Scientist: What are we working with?
Target, a DUF1573 domain-containing protein from Flavobacterium: MNFAQSGAKIEFLNKDNTIDFGTIFKEKDSGIRFFEFRNTGDLPLIISNVQSTCSCMVFSKPTEPILPGKTGKIEVKYNLTQGTIRKTITVESNAINYDNGKIPLKVKGEVIK
Starting antibody Fv, heavy chain (HC) then light chain (LC): VH: QVQLVQSGAEVKKPGSSVKVSCKASGGNINDYTISWVRQAPGQGLEWMGWIIAIFGLTNYAQKFQGRVIITADESSNTAYMELNSLKSEDTAVYYCAKSRIRLVNDDTLYFDYYFDIWGQGTMVTVSS VL: DIVLTQTPLSLPVSLGDQASISCRSSQSLSSSIFKNNLHWYLQKPGQSPKLLIYKVSNRFSGVPDRFSGSGSGTDFTLKISRVEAEDLGVYFCSQISLSFVYTFGAGTKLELK

Backbone model:
């Protein structure tokens, strides 16, 4: 960039932008995990949408802008069924450090019993 | 009642700068985003930028980036807009306008994204 | 920047007429946090603009009920059921983008025939 670029920026605290459930028991796990992030930019950060290609997850996101330097989280509730978890989530935002403000996140794990 | 009272009309030469003030009364400037909007004679409204006064956080329209400086002074309850390197095209009425903000918690703000109160306007004439 | 296109630019009326003013955005205003953040202002001759309608359809305090707003997506309308002399002036629509940039329509002048 040839000029100072003001804007919101997002950095997820989760390693490799991934939630790893590990190996979990269907009856003992809530299926709830969080993607935690920080606004590393100089304008407020908006999470405008959170989506996936499957109906196996329900999301909760901040409804108000996140101030520069502050943190927020996205709740993921995975509808646990026996088998492999391997899914992609798209977060839509006003962040300028990702193409069109869209962040790919991953969820992986294994559900037994 | 909240009011925004602006400084008086100014006549400027090309290449100079102007600094317009916008004093809030009946409210606290730290509860507002203050935007600056100009209107050239016979023309529409053109947004220049805003400041979230409590943080001194600014955003500018691309057209004015590098020429406009918006500031706020809590002690005088006043916002300022400085426009540098004036040209005849900058001849306009300059308005300040407010939007309400409120801290929801340490991390997030509630914004009203509309201008509920406007100043009376300040005519700036740029002529050689 | 999002462009707002108002039609008509000039609207001659007789007192008592119904008036209708269109504002069309270059992009849908359907993002989750800025959904329906389209607003209307009236600037009477020699005066500052004043808020009329916020968030598409909400009348600001003191605005008569003959004013109504509607629309979604890219198409928005302001209606005046019975034009009075005090309604004459220039009407502007406005919006805010995810980058926190405001834009205005070019204005519609409501004037007597």

Colleague: Numbers run straight along each chain. I label binder residues HC or LC; any residue without a label is the target's. Structures and outcomes alike are computed: each change in binding is a prediction, not a measurement.

Scientist: What does the site look like?

Colleague: Mostly greasy loops, with Leu43, Pro44, Ile46, Pro65, Ile66, Leu67 and Pro68. Beside them lie polar or charged residues: Ser48, Lys70, Thr71 and Glu92. In the starting model, the heavy chain covers Leu67 and its neighbors, while the light chain covers Ile46.

Scientist: The first step is HC L57Y with LC L98H/F100I. What do the old residues do?

Colleague: HC Leu57, in CDR-H2, rests against Pro44 and Pro68. In CDR-L3, LC Leu98 covers Ile46 and its backbone hydrogen-bonds to Asn94, while LC Phe100 covers Pro44 and Ile46. The triple variant is far less likely to bind, by the model, so the start remains the parent. No reliable placement emerges, so its new contacts can't be read. Polar LC His98 probably suits greasy Ile46 poorly, but the three replacements can't be separated.

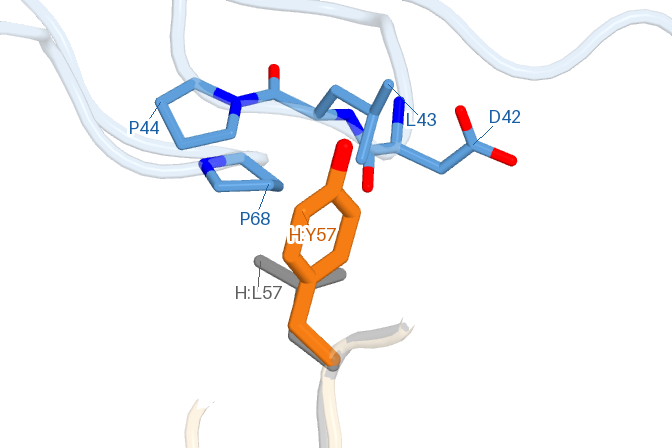
Close-up of HC L57Y laid onto the parent's pose, near target Asp42, Leu43, Pro44 and Pro68; old side chain gray, new one orange, target residues blue. Here and below, any dashes link polar atoms that lie close in one sampled model; the discussion ignores those that don't recur across predictions.

Scientist: Next, on the same parent, HC N59S/L109W with LC L98S. HC Asn59 sits against Leu43, and HC Leu109, in CDR-H3, against Leu67. What happens?

Colleague: LC Leu98 again starts on Ile46. This variant, too, is predicted to bind far more weakly, and the parent stays. The model can't place it dependably. LC Ser98 is small and polar, so it likely covers Ile46 less well; the share of each replacement is unknown.

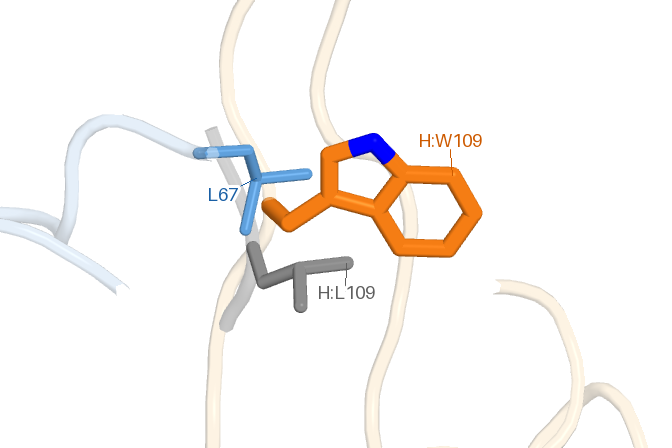
Close-up of HC L109W with target Leu67.

Scientist: And HC W50Y/N59T with LC S32A?

Colleague: HC Trp50 only grazes Leu43, which HC Asn59 covers more fully. In CDR-L1, the side chain of LC Ser32 hydrogen-bonds to the backbone of Ser48. By the model, the variant is far less likely to bind; the parent is unchanged. Its pose is too uncertain to interpret. Alanine can't make that side-chain hydrogen bond, which may contribute.

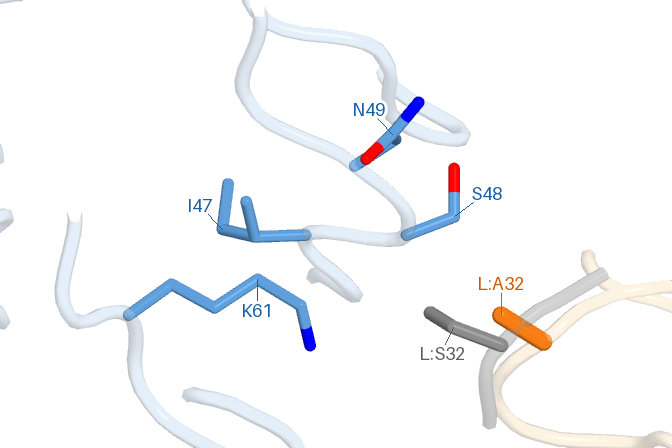
Close-up of LC S32A with target Ile47, Ser48, Asn49 and Lys61.

Scientist: The next step combines HC N59F/Y110H with LC F100V. Which contacts are at stake?

Colleague: HC Asn59 on Leu43, a light brush of HC Tyr110 against Glu64, and LC Phe100 on Pro44 and Ile46. Predicted binding drops sharply, and the parent holds. Again there is no trustworthy pose. Valine is smaller than phenylalanine and probably covers the Pro44 and Ile46 patch less fully, though the other two replacements may matter as well.

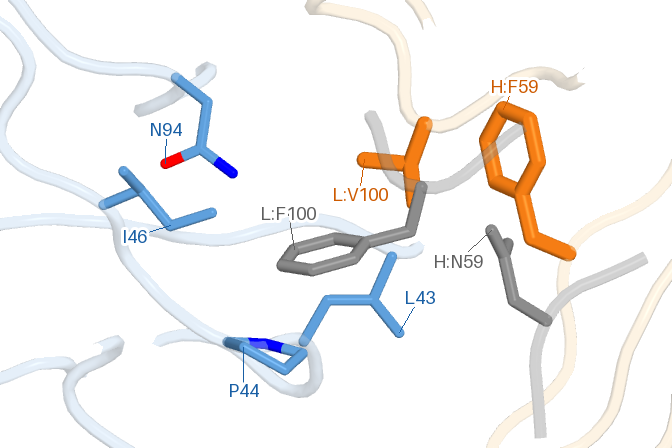
Close-up of LC F100V and HC N59F with target Leu43, Pro44, Ile46 and Asn94.

Scientist: Now HC F55Y/D106E/L109F, all on the heavy chain.

Colleague: HC Phe55 and HC Leu109 both sit on Leu67, and HC Asp106 skims Leu67 and Lys70. The variant is about as likely to bind as the parent, by the model, so it isn't carried forward. HC Tyr55 keeps Leu67, and HC Glu106 still skims Lys70. HC Phe109 reaches Pro44 and Pro65 as well as Leu67, but HC Phe111 loses Pro65. That trade may explain the level result.

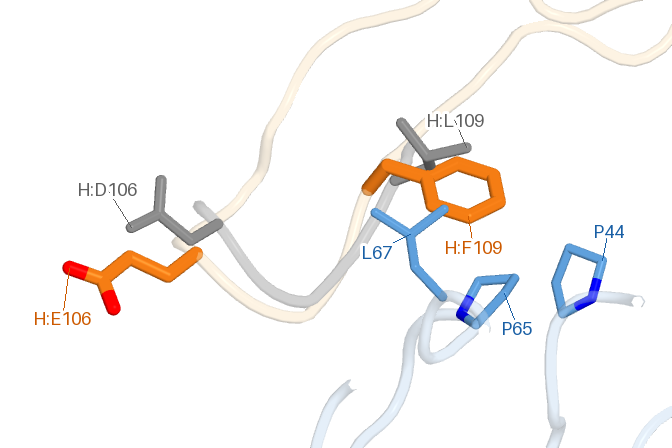
Close-up of HC L109F and D106E with target Pro44, Pro65 and Leu67.

Scientist: Same parent, with HC F55W/L109K/Y110E?

Colleague: The old side chains at 55 and 109 cover Leu67, and HC Tyr110 lies lightly by Glu64. The result is far weaker predicted binding, and the parent remains. No usable pose comes out. The new charges are a plausible problem: lysine faces greasy Leu67, and HC Glu110 would sit near the like-charged Glu64.

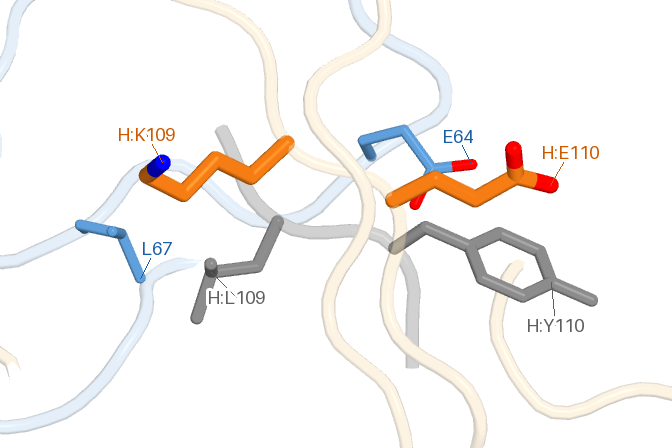
Close-up of HC L109K and Y110E with target Glu64 and Leu67.

Scientist: Then HC D107N with LC S31Y?

Colleague: HC Asp107, in CDR-H3, pairs backbone to backbone with Leu67 and lies against Lys70. LC Ser31 has no lasting contact. This variant is more likely to bind, by the model, and becomes the parent. HC Asn107 keeps the old contacts, and its side chain adds a hydrogen bond to the backbone of Thr71. That bond probably helps; LC Tyr31 still touches nothing steadily.

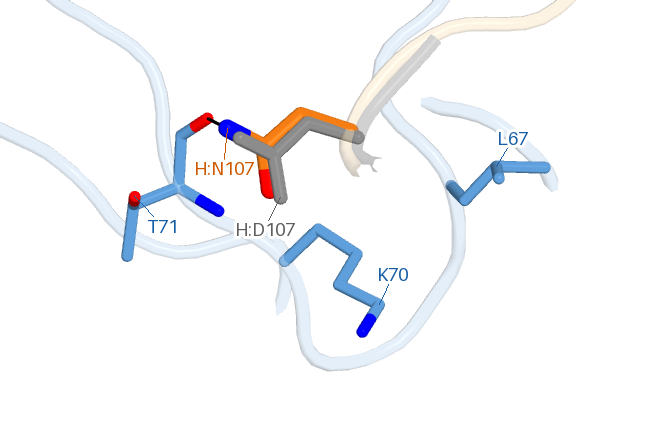
Close-up of HC D107N with target Leu67, Lys70 and Thr71.

Scientist: On that new parent, HC T58I/T108Y with LC F100W.

Colleague: HC Thr58 just reaches Leu43, HC Thr108 touches Glu64, Pro65 and Ile66, and LC Phe100 covers Pro44 and Ile46. The variant is predicted to bind more tightly, so all three replacements carry forward. LC Trp100 adds Leu43 and Pro65, and its side chain hydrogen-bonds to the backbone of Pro44. HC Tyr108 lies on Pro62 and Ile66; HC Ile58 changes little. The larger aromatic surface is a likely reason.

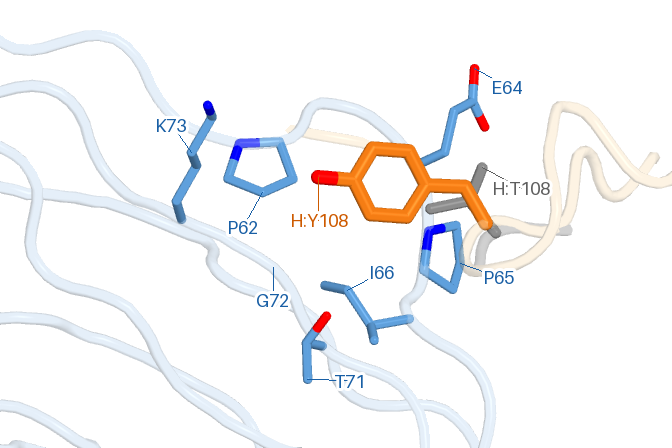
Close-up of HC T108Y with target Pro62, Glu64, Pro65, Ile66, Thr71, Gly72 and Lys73.

Scientist: What if two of those are reversed, as HC Y108T with LC W100F, and LC S32G is added?

Colleague: LC Ser32 now only brushes Ser48 and Lys61. The variant is less likely to bind, by the model, and the parent stays. HC Thr108 returns to Pro65 and Ile66, and LC Phe100 to Pro44 and Ile46, without the side-chain hydrogen bond. LC Gly32 has no steady contact. The lost aromatic coverage fits the drop, but doesn't show which reversal costs more.

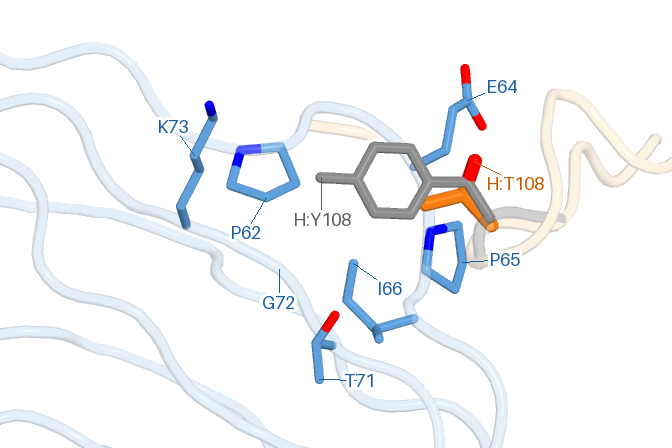
Close-up of HC Y108T with target Pro62, Glu64, Pro65, Ile66, Thr71, Gly72 and Lys73.

Scientist: Next, HC N107W with LC S32N.

Colleague: HC Asn107 holds Leu67, Lys70 and the Thr71 backbone; LC Ser32 still makes only light contact. Predicted binding is weaker, and the parent is kept. LC Asn32 gains a hydrogen bond to the backbone of Ser48, yet HC Trp107 loses the one to Thr71. The gain apparently doesn't make up for the loss.

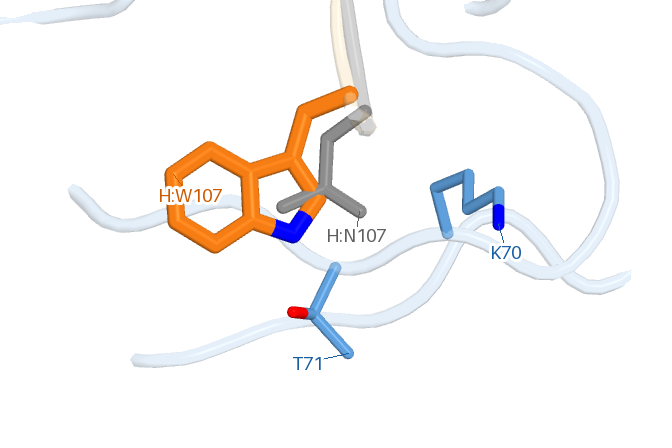
Close-up of HC N107W with target Lys70 and Thr71.

Scientist: And HC N59K with LC S32G/V56A?

Colleague: HC Asn59 covers Leu43, LC Ser32 brushes Ser48 and Lys61, and LC Val56, in CDR-L2, touches nothing steadily. The variant is more likely to bind, by the model, and is the new parent. Oddly, HC Lys59 touches Leu43 less, and LC Gly32 only grazes Ser48. LC Tyr31 now settles on Ser48, perhaps because glycine leaves it room. The contacts don't fully explain the gain.

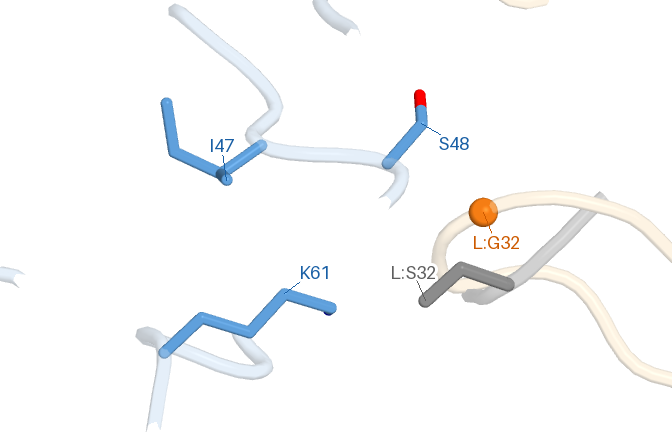
Close-up of LC S32G with target Ile47, Ser48 and Lys61.

Scientist: From there, HC N107D with LC Y31S?

Colleague: In this parent, LC Tyr31 lies on Ser48 and hydrogen-bonds to Glu92, while HC Asn107 holds the Thr71 backbone. The double replacement is predicted to bind more weakly, so the parent stands. Both hydrogen bonds disappear, though HC Asp107 keeps Leu67 and Lys70. LC Phe34 gains Ile46 as LC Ile33 lets go of Thr63. Losing the two polar links is the likely reason, with their shares unresolved.

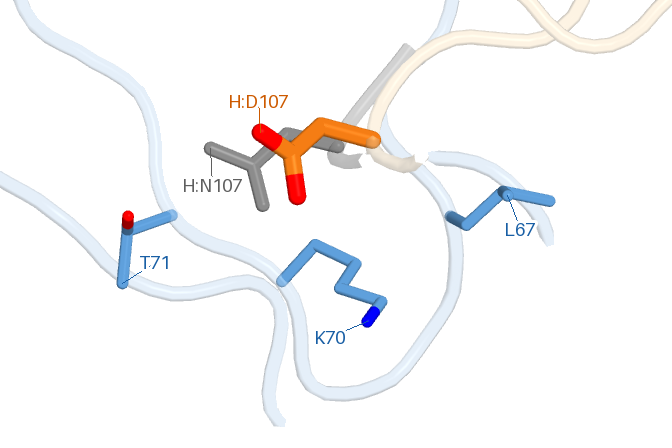
Close-up of HC N107D with target Leu67, Lys70 and Thr71.

Scientist: HC D106W/N107I, then?

Colleague: HC Asp106 skims Leu67 and Lys70, beside the well-anchored HC Asn107. The variant is far less likely to bind, by the model; the parent is unchanged. HC Trp106 still only skims the same pair. HC Ile107 keeps the Leu67 backbone pairing but can't make a side-chain hydrogen bond to Thr71. Contacts also vanish from HC Tyr108 to Pro62 and from LC Tyr31 to Ser48 and Glu92, so the harm seems to spread.

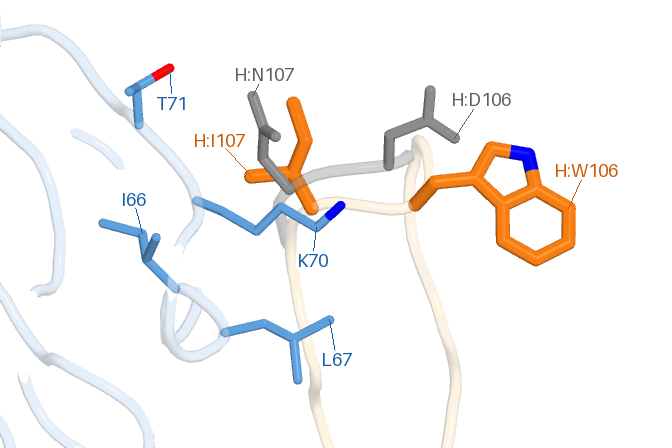
Close-up of HC N107I and D106W with target Ile66, Leu67, Lys70 and Thr71.

Scientist: And HC L57T/N107T?

Colleague: HC Leu57 covers Pro44 and Pro68, and HC Asn107 makes its usual contacts. Predicted binding is weaker, and the parent is retained. HC Thr57 shifts to Leu43, where HC Trp50 loses its hold, and HC Thr107 doesn't recover the Thr71 hydrogen bond. Less greasy cover and one fewer polar link both fit the result.

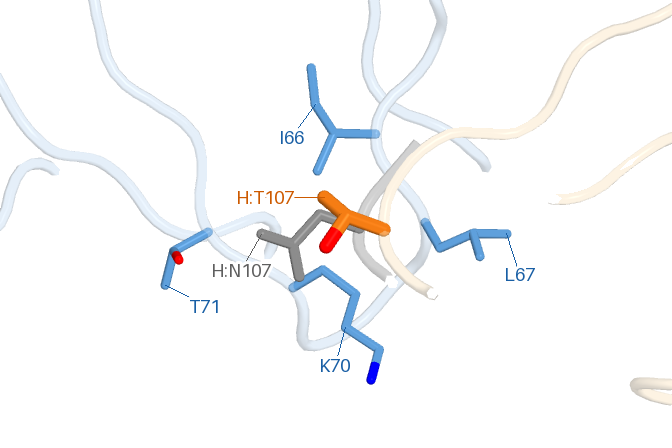
Close-up of HC N107T with target Ile66, Leu67, Lys70 and Thr71.

Scientist: So which design ends up best?

Colleague: The parent from the step with HC N59K and LC S32G/V56A. It is far more likely to bind than the start, by the model.
Final design, HC then LC: VH: QVQLVQSGAEVKKPGSSVKVSCKASGGNINDYTISWVRQAPGQGLEWMGWIIAIFGLIKYAQKFQGRVIITADESSNTAYMELNSLKSEDTAVYYCAKSRIRLVNDNYLYFDYYFDIWGQGTMVTVSS VL: DIVLTQTPLSLPVSLGDQASISCRSSQSLSYGIFKNNLHWYLQKPGQSPKLLIYKASNRFSGVPDRFSGSGSGTDFTLKISRVEAEDLGVYFCSQISLSWVYTFGAGTKLELK

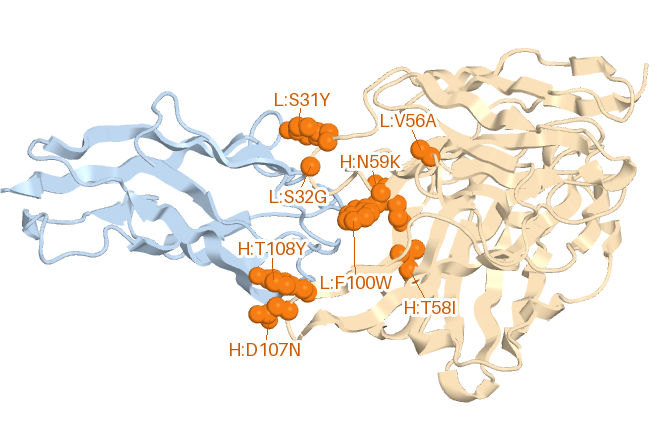
The whole final complex, target pale blue and binder pale orange, with side chains that differ from the start as orange spheres.

Scientist: What does this target want from a binder?

Colleague: The predictions favor greasy side chains over the loops: HC Phe55 or Tyr55 and HC Leu109 or Phe109 on Leu67, HC Leu57 on Pro44 and Pro68, and LC Leu98 on Ile46. They favor large aromatics at LC 100 and HC 108, though that pair is only tested together. At HC 107, asparagine is the best choice seen: aspartate, tryptophan, isoleucine and threonine all lose the Thr71 hydrogen bond and fare worse, each alongside another replacement. LC Tyr31 seems useful once it reaches Ser48 and Glu92. LC 32 tolerates glycine in the final setting, and HC Lys59 is accepted there without a clear reason. The cautions are polar or charged side chains facing Leu67 or Ile46, and smaller ones at LC 100. Those warnings come from combined replacements, so they are leads to test singly.